# Side-chain replacements in a nanobody against a YdhG-like protein

The target is a YdhG-like domain-containing protein from Actinomycetes, possibly a single domain of it. The site combines a partly hydrophobic sheet surface, an acidic loop, a tyrosine-bearing turn and a helix.

Target sequence: MPQKKTDATATALAKIAEWKDPYREIGERIHRVILDAVPELAPKMYYGAPGYAIGGQPPVLIFFRLDDDTFSLGLTEKAHHEVEEGSPHRLMQAAWVLTGIDDATEARIAEIVRRAVR

Starting nanobody: QVQLQESGGGLVQPGGSLRLSCSASGSTLSSNLMGWYRQALGKQRELVANINFFGLTNYIDSVKGRFTISRDNAKNMVYLQMNSLKPEDTAVYFCNALFYEDEDSTEGHQYWGQGTQVTVSS

Predicted structure:
Amino acid sequence: MPQKKTDATATALAKIAEWKDPYREIGERIHRVILDAVPELAPKMYYGAPGYAIGGQPPVLIFFRLDDDTFSLGLTEKAHHEVEEGSPHRLMQAAWVLTGIDDATEARIAEIVRRAVR
Amino acid sequence: QVQLQESGGGLVQPGGSLRLSCSASGSTLSSNLMGWYRQALGKQRELVANINFFGLTNYIDSVKGRFTISRDNAKNMVYLQMNSLKPEDTAVYFCNALFYEDEDSTEGHQYWGQGTQVTVSS
Repeated sequence: MPQKKTDATATALAKIAEWKDPYREIGERIHRVILDAVPELAPKMYYGAPGYAIGGQPPVLIFFRLDDDTFSLGLTEKAHHEVEEGSPHRLMQAAWVLTGIDDATEARIAEIVRRAVR
Repeated sequence: QVQLQESGGGLVQPGGSLRLSCSASGSTLSSNLMGWYRQALGKQRELVANINFFGLTNYIDSVKGRFTISRDNAKNMVYLQMNSLKPEDTAVYFCNALFYEDEDSTEGHQYWGQGTQVTVSS
């Protein structure tokens, strides 16, 4: 279904293009980071937000959205959730608010994405 | 198709508390942005607080520390707990929701309640 996969990419990018800066740039960079980190992922809309799923097929594992001026990255319950090795607690983080984007932030997102799809 | 119904408004003395409730019918709320807006006499409607589907909240500065928004997805309810009320909080309070009919929907639909009056006066 290459044509359907391409249509889903265009849909996700069009949603990101609706956002005002700096959120448009943040969305565009995160989109690239996700696909570069795990090439098997492809866009699939998730409640009006750009989502990402293996082969573009349900379930959606990762998404990000802009609600007013709150930019969030999230994992769905279908993503792989593991407590980090050596953690002193039993919490697994599954949502992040972003205030900007830089190389360090992109690297952390790539790590999150790779872990989420294991 | 979606209907929002506010309740919990009323008359209260300065320093008092009120809890506003918003019930939704006609759709499931679990994947939606919900919020409270208010409109004082002669002023524009303004955001007070919102809560996204992660449960992350946002408040305008004038209510931070005094107001708390929360949601109960099982009951299709959103709440606004208002403590330490001031005369400046007097307004009609409106529930707002952005609904997506399906997981793969690209666009949502915005709905408003009818409003509930909050009056803070001696």

Numbering is sequential along each chain and follows no antibody scheme. Residues are the binder's unless assigned to the target. All structures and outcomes are computed predictions, with no laboratory measurement behind them.

## 1. F53Y + F54H + D102L

The F53Y + F54H + D102L variant is predicted to associate far less readily than the starting design. No reliable complex emerges. Both CDR2 phenylalanines originally rest on target Phe63, so more polar rings may suit that patch poorly.

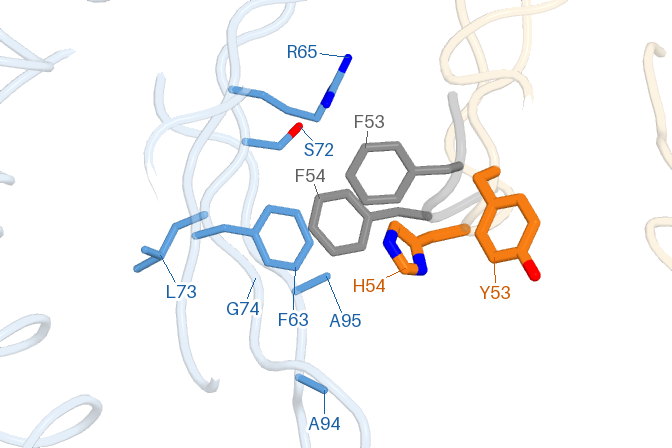
F54H and F53Y overlaid on the earlier pose, with old side chains gray, new ones orange and target residues, including Phe63, Arg65 and Ala95, blue. Only one of the repeated predictions is pictured each time, with dashes for its possible hydrogen bonds; only those that persist from model to model count as bonds in the text.

## 2. L33N + F53Q + E107Q

L33N + F53Q + E107Q is a large predicted setback. The binder cannot be placed with confidence. Amides replace two hydrophobic side chains and the charged partner of target Lys15, and any of these losses could matter.

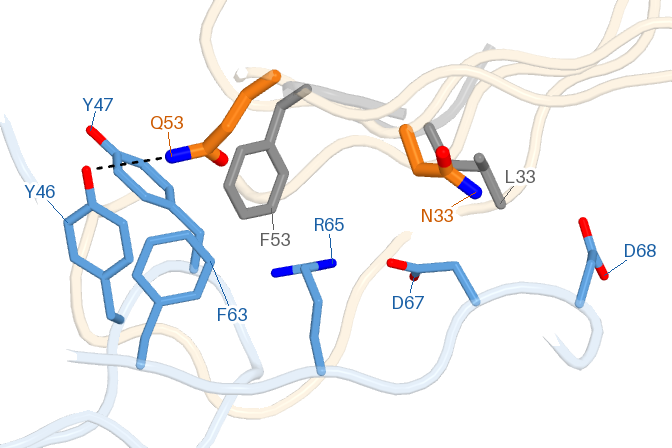
L33N and F53Q near target Phe63, Arg65 and Asp67.

## 3. S31H + F54L + S105A

With S31H + F54L + S105A, modelled binding is far stronger, and this variant becomes the running best. His31 keeps serine's contact with target Tyr47 and adds packing and a hydrogen bond to target Tyr46. Leu54 still covers target Phe63 and Ala95, while Ala105 retains the backbone hydrogen bond to target Gly48. No single replacement can be credited.

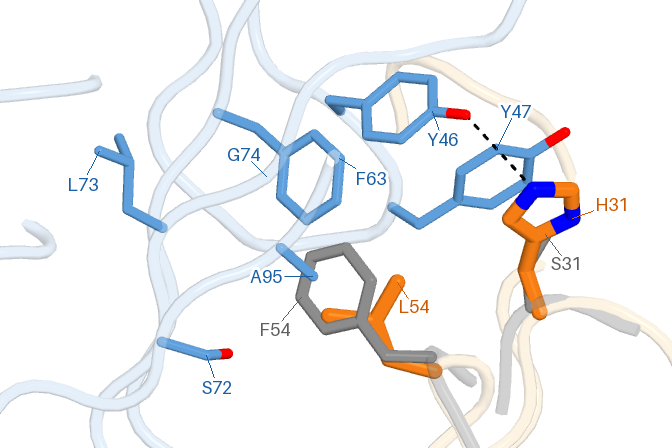
F54L and S31H with target Tyr46, Tyr47, Phe63 and Ala95.

## 4. L54A + Y100F + E107D

Predicted affinity for L54A + Y100F + E107D declines from the running best. The short Ala54 loses leucine's packing, and Phe100 lacks the hydroxyl that bonds to target Arg65. Asp107 keeps the salt bridge to target Lys15, making the other two replacements likelier causes.

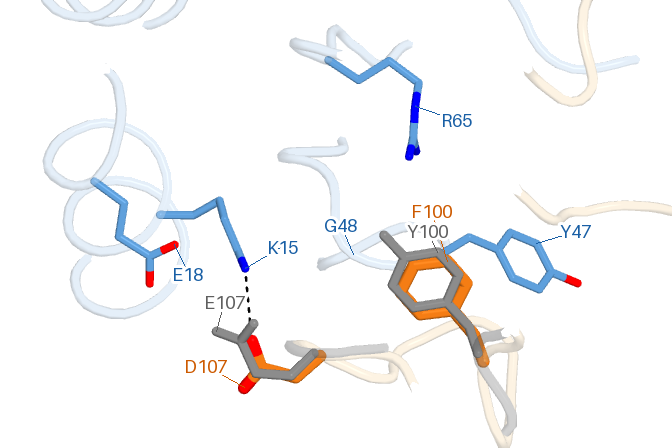
Y100F and E107D with target Lys15, Glu18, Tyr47 and Arg65.

## 5. F53L + L56Y + N58K

F53L + L56Y + N58K is predicted to leave binding about unchanged and is not kept. Tyr56 hydrogen-bonds to the backbone of target Ala95 and Trp96, and Lys58 pairs with target Asp69. However, positions 31 and 53 lose target Tyr46, and Tyr100 loses its bond to target Arg65, perhaps cancelling the gains.

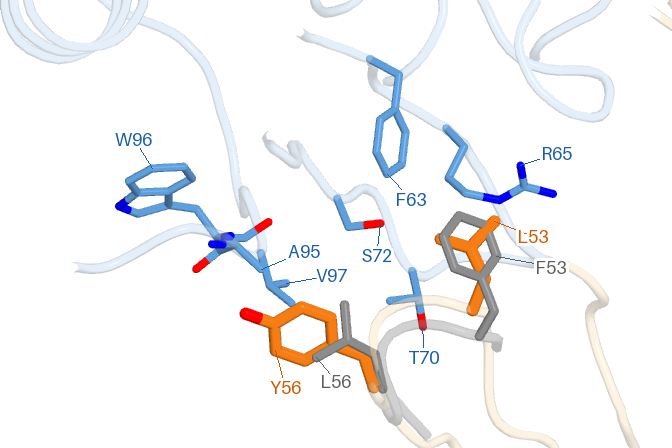
L56Y and F53L with target Phe63, Ala95, Trp96 and Val97.

## 6. L33H + N50K + F53W

The L33H + N50K + F53W variant is expected to associate less readily than the running best. His33 adds hydrogen bonds to target Arg65 and Asp67, Lys50 a salt bridge to target Asp68, and Trp53 a hydrogen bond to target Ser72. Yet Asn52, Leu54 and Leu56 lose contacts, suggesting that the larger side chains displace CDR2.

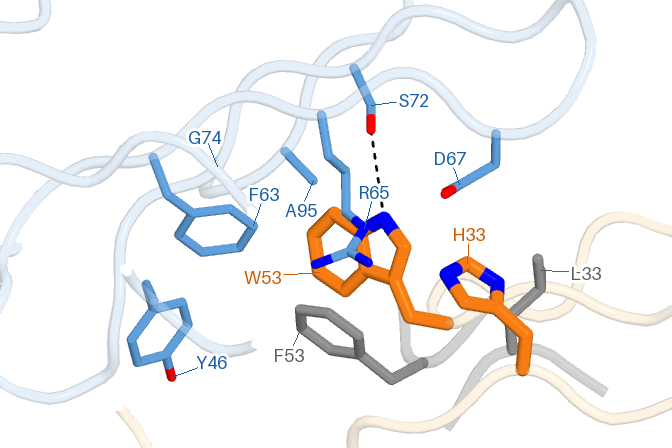
F53W and L33H with target Phe63, Arg65, Asp67 and Ser72.

## 7. F53M + L56V + N58K

F53M + L56V + N58K is a predicted improvement and becomes the running best. Met53 and Val56 preserve their predecessors' packing. Whereas Asn58 only grazes the acidic loop, Lys58 forms salt bridges with target Asp68 and Asp69. Asn52 gains a hydrogen bond to target Ser72, although His31 loses target Tyr46. Step 5 also contains N58K, so any benefit from lysine seems to depend on its neighbours.

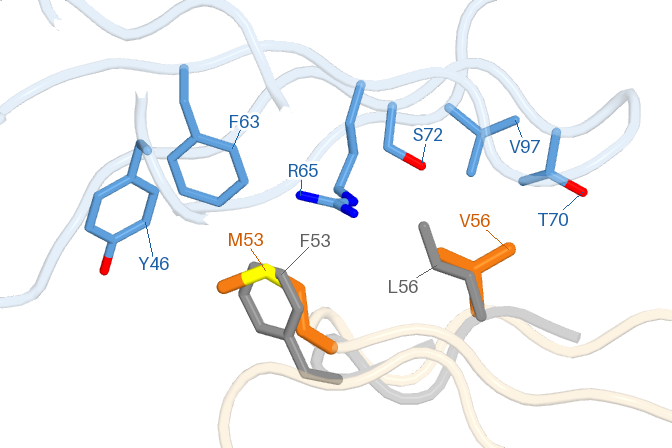
F53M and L56V with target Tyr46, Phe63, Thr70 and Val97.

## 8. L54D + E103W

With L54D + E103W, computed binding is far weaker than in the running best. No dependable pose results. Asp54 would press a charge against target Phe63 and Ala95, a plausible penalty, though the bulky Trp103 may contribute.

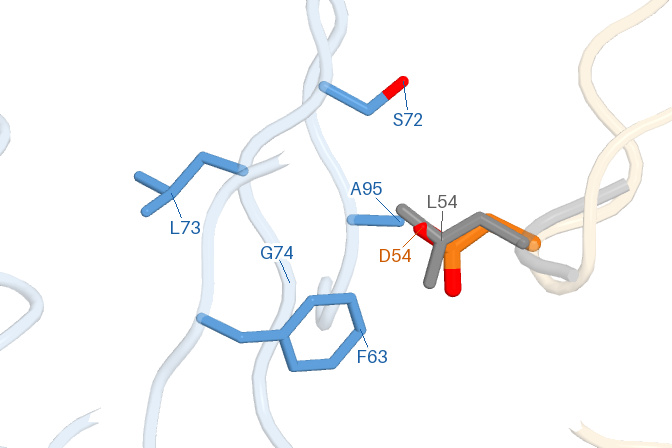
L54D overlaid on the earlier pose beside target Phe63, Gly74 and Ala95.

## 9. H31L + E103I

Predicted affinity falls with H31L + E103I. Leu31 still touches target Tyr47, and Ile103 retains glutamate's packing and backbone hydrogen bond. The contacts do not explain the decline.

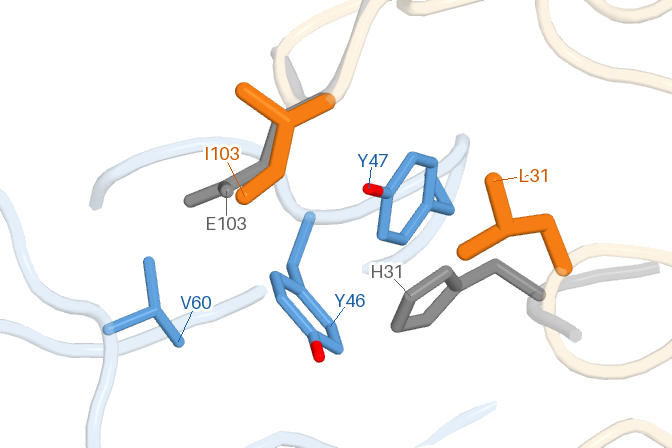
E103I and H31L with target Tyr46, Tyr47 and Val60.

## 10. D102N + A105S + Q110D

D102N + A105S + Q110D is predicted to bind about as well as the running best and is not carried forward. Positions 102 and 110 make little or no contact before or after. Ser105 holds target Gly48 through its backbone, just as alanine does.

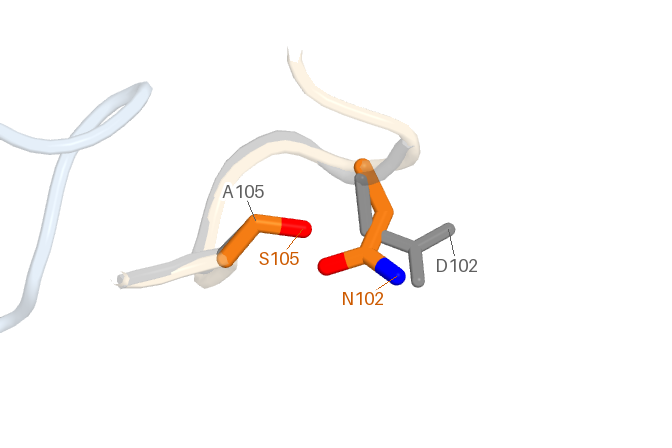
A105S and D102N, with no target residue near enough to draw.

## 11. N32A + F99I

The N32A + F99I variant is predicted to associate more readily and becomes the running best. Neither position has a lasting target contact before or after, but Thr106 now rests against target Met45. Step 10 gains that contact without benefit, so the cause is unclear; an effect on loop shape is possible.

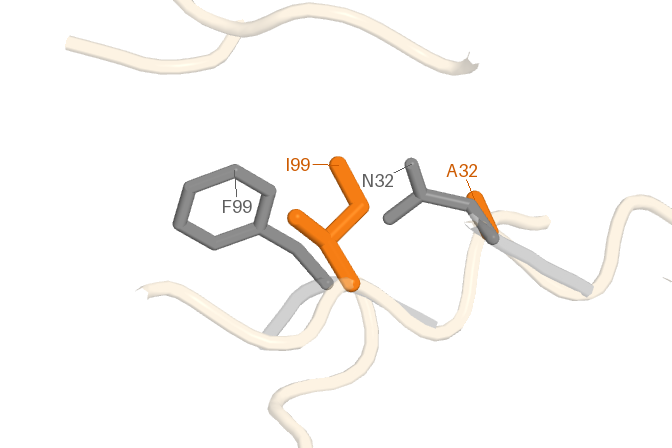
N32A and F99I, with no target residue within drawing range.

## 12. L54A + E103F

L54A + E103F is a modelled setback. Ala54 keeps target Phe63 but loses Gly74 and Ala95, and Lys58 loses its bridge to target Asp69. Phe103 trades target Tyr46 for Lys44 and Pro58 while keeping its backbone bond. As in step 4, alanine may underfill the hydrophobic patch.

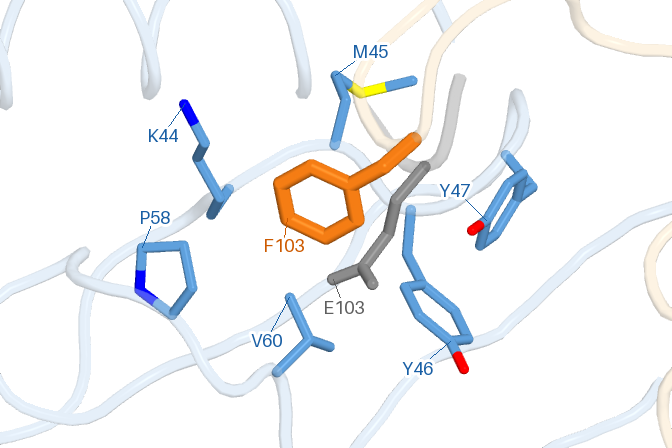
E103F with target Lys44, Tyr46, Tyr47 and Pro58.

## 13. L54I + A105P + T106S

With L54I + A105P + T106S, predicted binding is far weaker. Ile54 packs much as leucine does, but CDR3 loses its hydrogen bonds to target Tyr47, Gly48 and Lys15. Proline lacks an amide hydrogen and restricts the backbone, making Pro105 a likely, though unisolated, cause.

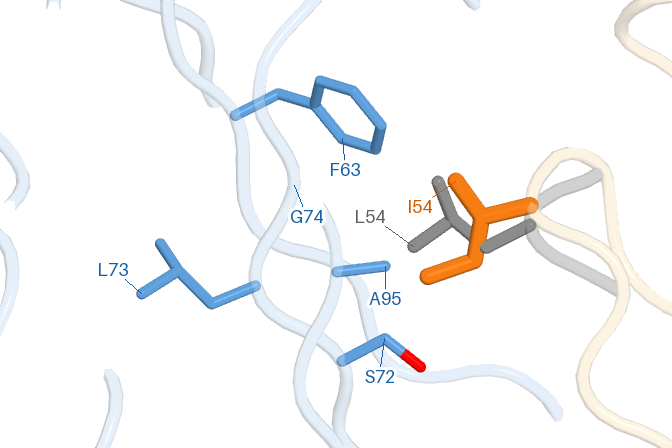
L54I with target Phe63, Ser72 and Ala95.

## 14. L54Y + Y100V + D102Y

Computed affinity for L54Y + Y100V + D102Y drops below the running best. Tyr54 no longer touches target Phe63, while Met53 and Val56 also lose packing, suggesting a poor fit for the larger, more polar ring. Val100 keeps target Tyr47 and Gly48, and position 102 stays peripheral.

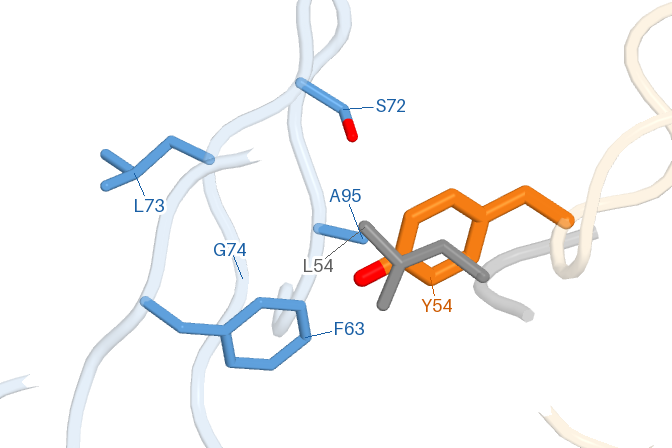
L54Y with target Phe63, Ser72 and Ala95.

## 15. L33M + D102V + E103Y

L33M + D102V + E103Y is predicted to give a poorer binder. Met33 keeps leucine's contact with target Asp67, but the backbone bond to target Tyr47 passes from position 103 to Val102. CDR3 appears to slip, losing the Ala105 bond to target Gly48 and the Glu107 bridge to target Lys15.

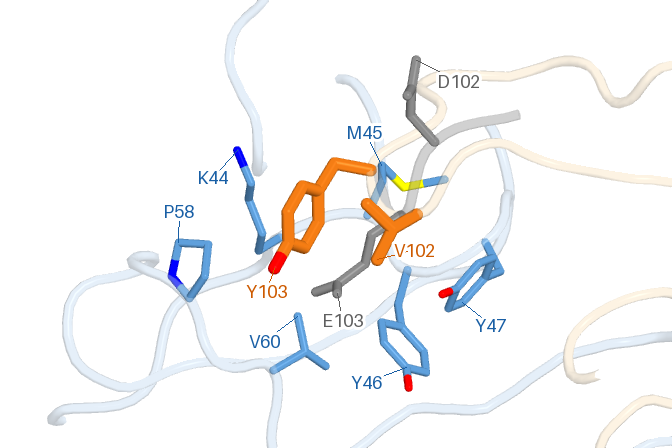
E103Y and D102V with target Lys44, Tyr46, Tyr47 and Pro58.

## 16. E103M + D104F + A105Y

The E103M + D104F + A105Y variant is expected to associate far less readily. Its placement is too uncertain to assign contacts. Phe104 cannot reproduce aspartate's salt bridge to target Lys44, and Tyr105 may crowd the backbone pairing.

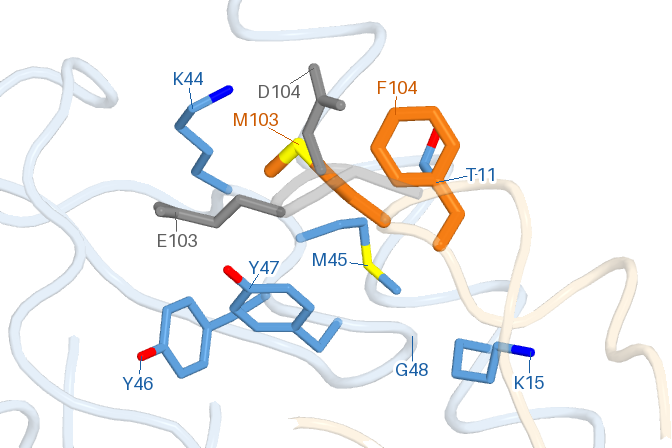
E103M and D104F overlaid on the earlier pose near target Lys44, Tyr46 and Tyr47.

## 17. L54P + Y100D + A105H

L54P + Y100D + A105H is a large predicted setback. No credible complex is obtained. Pro54 may distort CDR2, Asp100 removes a ring from target Tyr47, and His105 adds bulk near target Gly48; their effects cannot be separated.

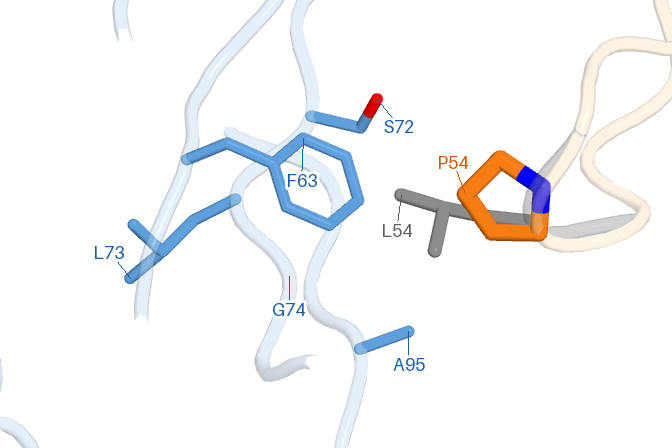
L54P overlaid on the earlier pose beside target Phe63, Gly74 and Ala95.

## What the predictions favor

The overall best comes from step 11 and carries S31H + N32A + F53M + F54L + L56V + N58K + F99I + S105A. It is predicted to bind far better than the start, with a confidently modelled interface.

Final sequence: QVQLQESGGGLVQPGGSLRLSCSASGSTLSHALMGWYRQALGKQRELVANINMLGVTKYIDSVKGRFTISRDNAKNMVYLQMNSLKPEDTAVYFCNALIYEDEDATEGHQYWGQGTQVTVSS

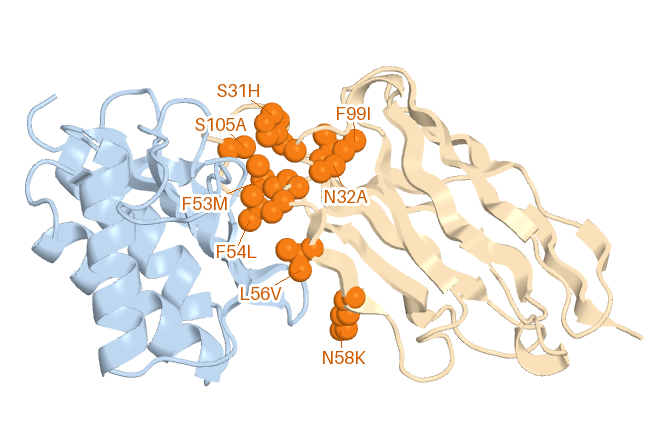
The final complex, with the target pale blue, the binder pale orange and side chains that differ from the start as orange spheres.

Because every step combines replacements, preferences at single positions are inferences. In CDR2, the predictions favor moderately sized hydrophobic side chains: Met53 and Leu54 over target Phe63, and Val56 against target Thr70 and Val97. Beside them, Asn52 supplies hydrogen bonds and Lys58 complements the acidic loop.

Around target Tyr47, they favor rings at binder positions 31 and 100, and a CDR3 backbone that pairs with the target through Glu103 and a small Ala or Ser at 105. Acidic Asp104 and Glu107 meet target Lys44 and Lys15.

Predicted binding suffers in variants with polar, charged or very small residues at 54, hydrophobic or aromatic replacements of Glu103, or proline or bulky residues at 105. Added hydrogen bonds appear to help little when existing packing is lost.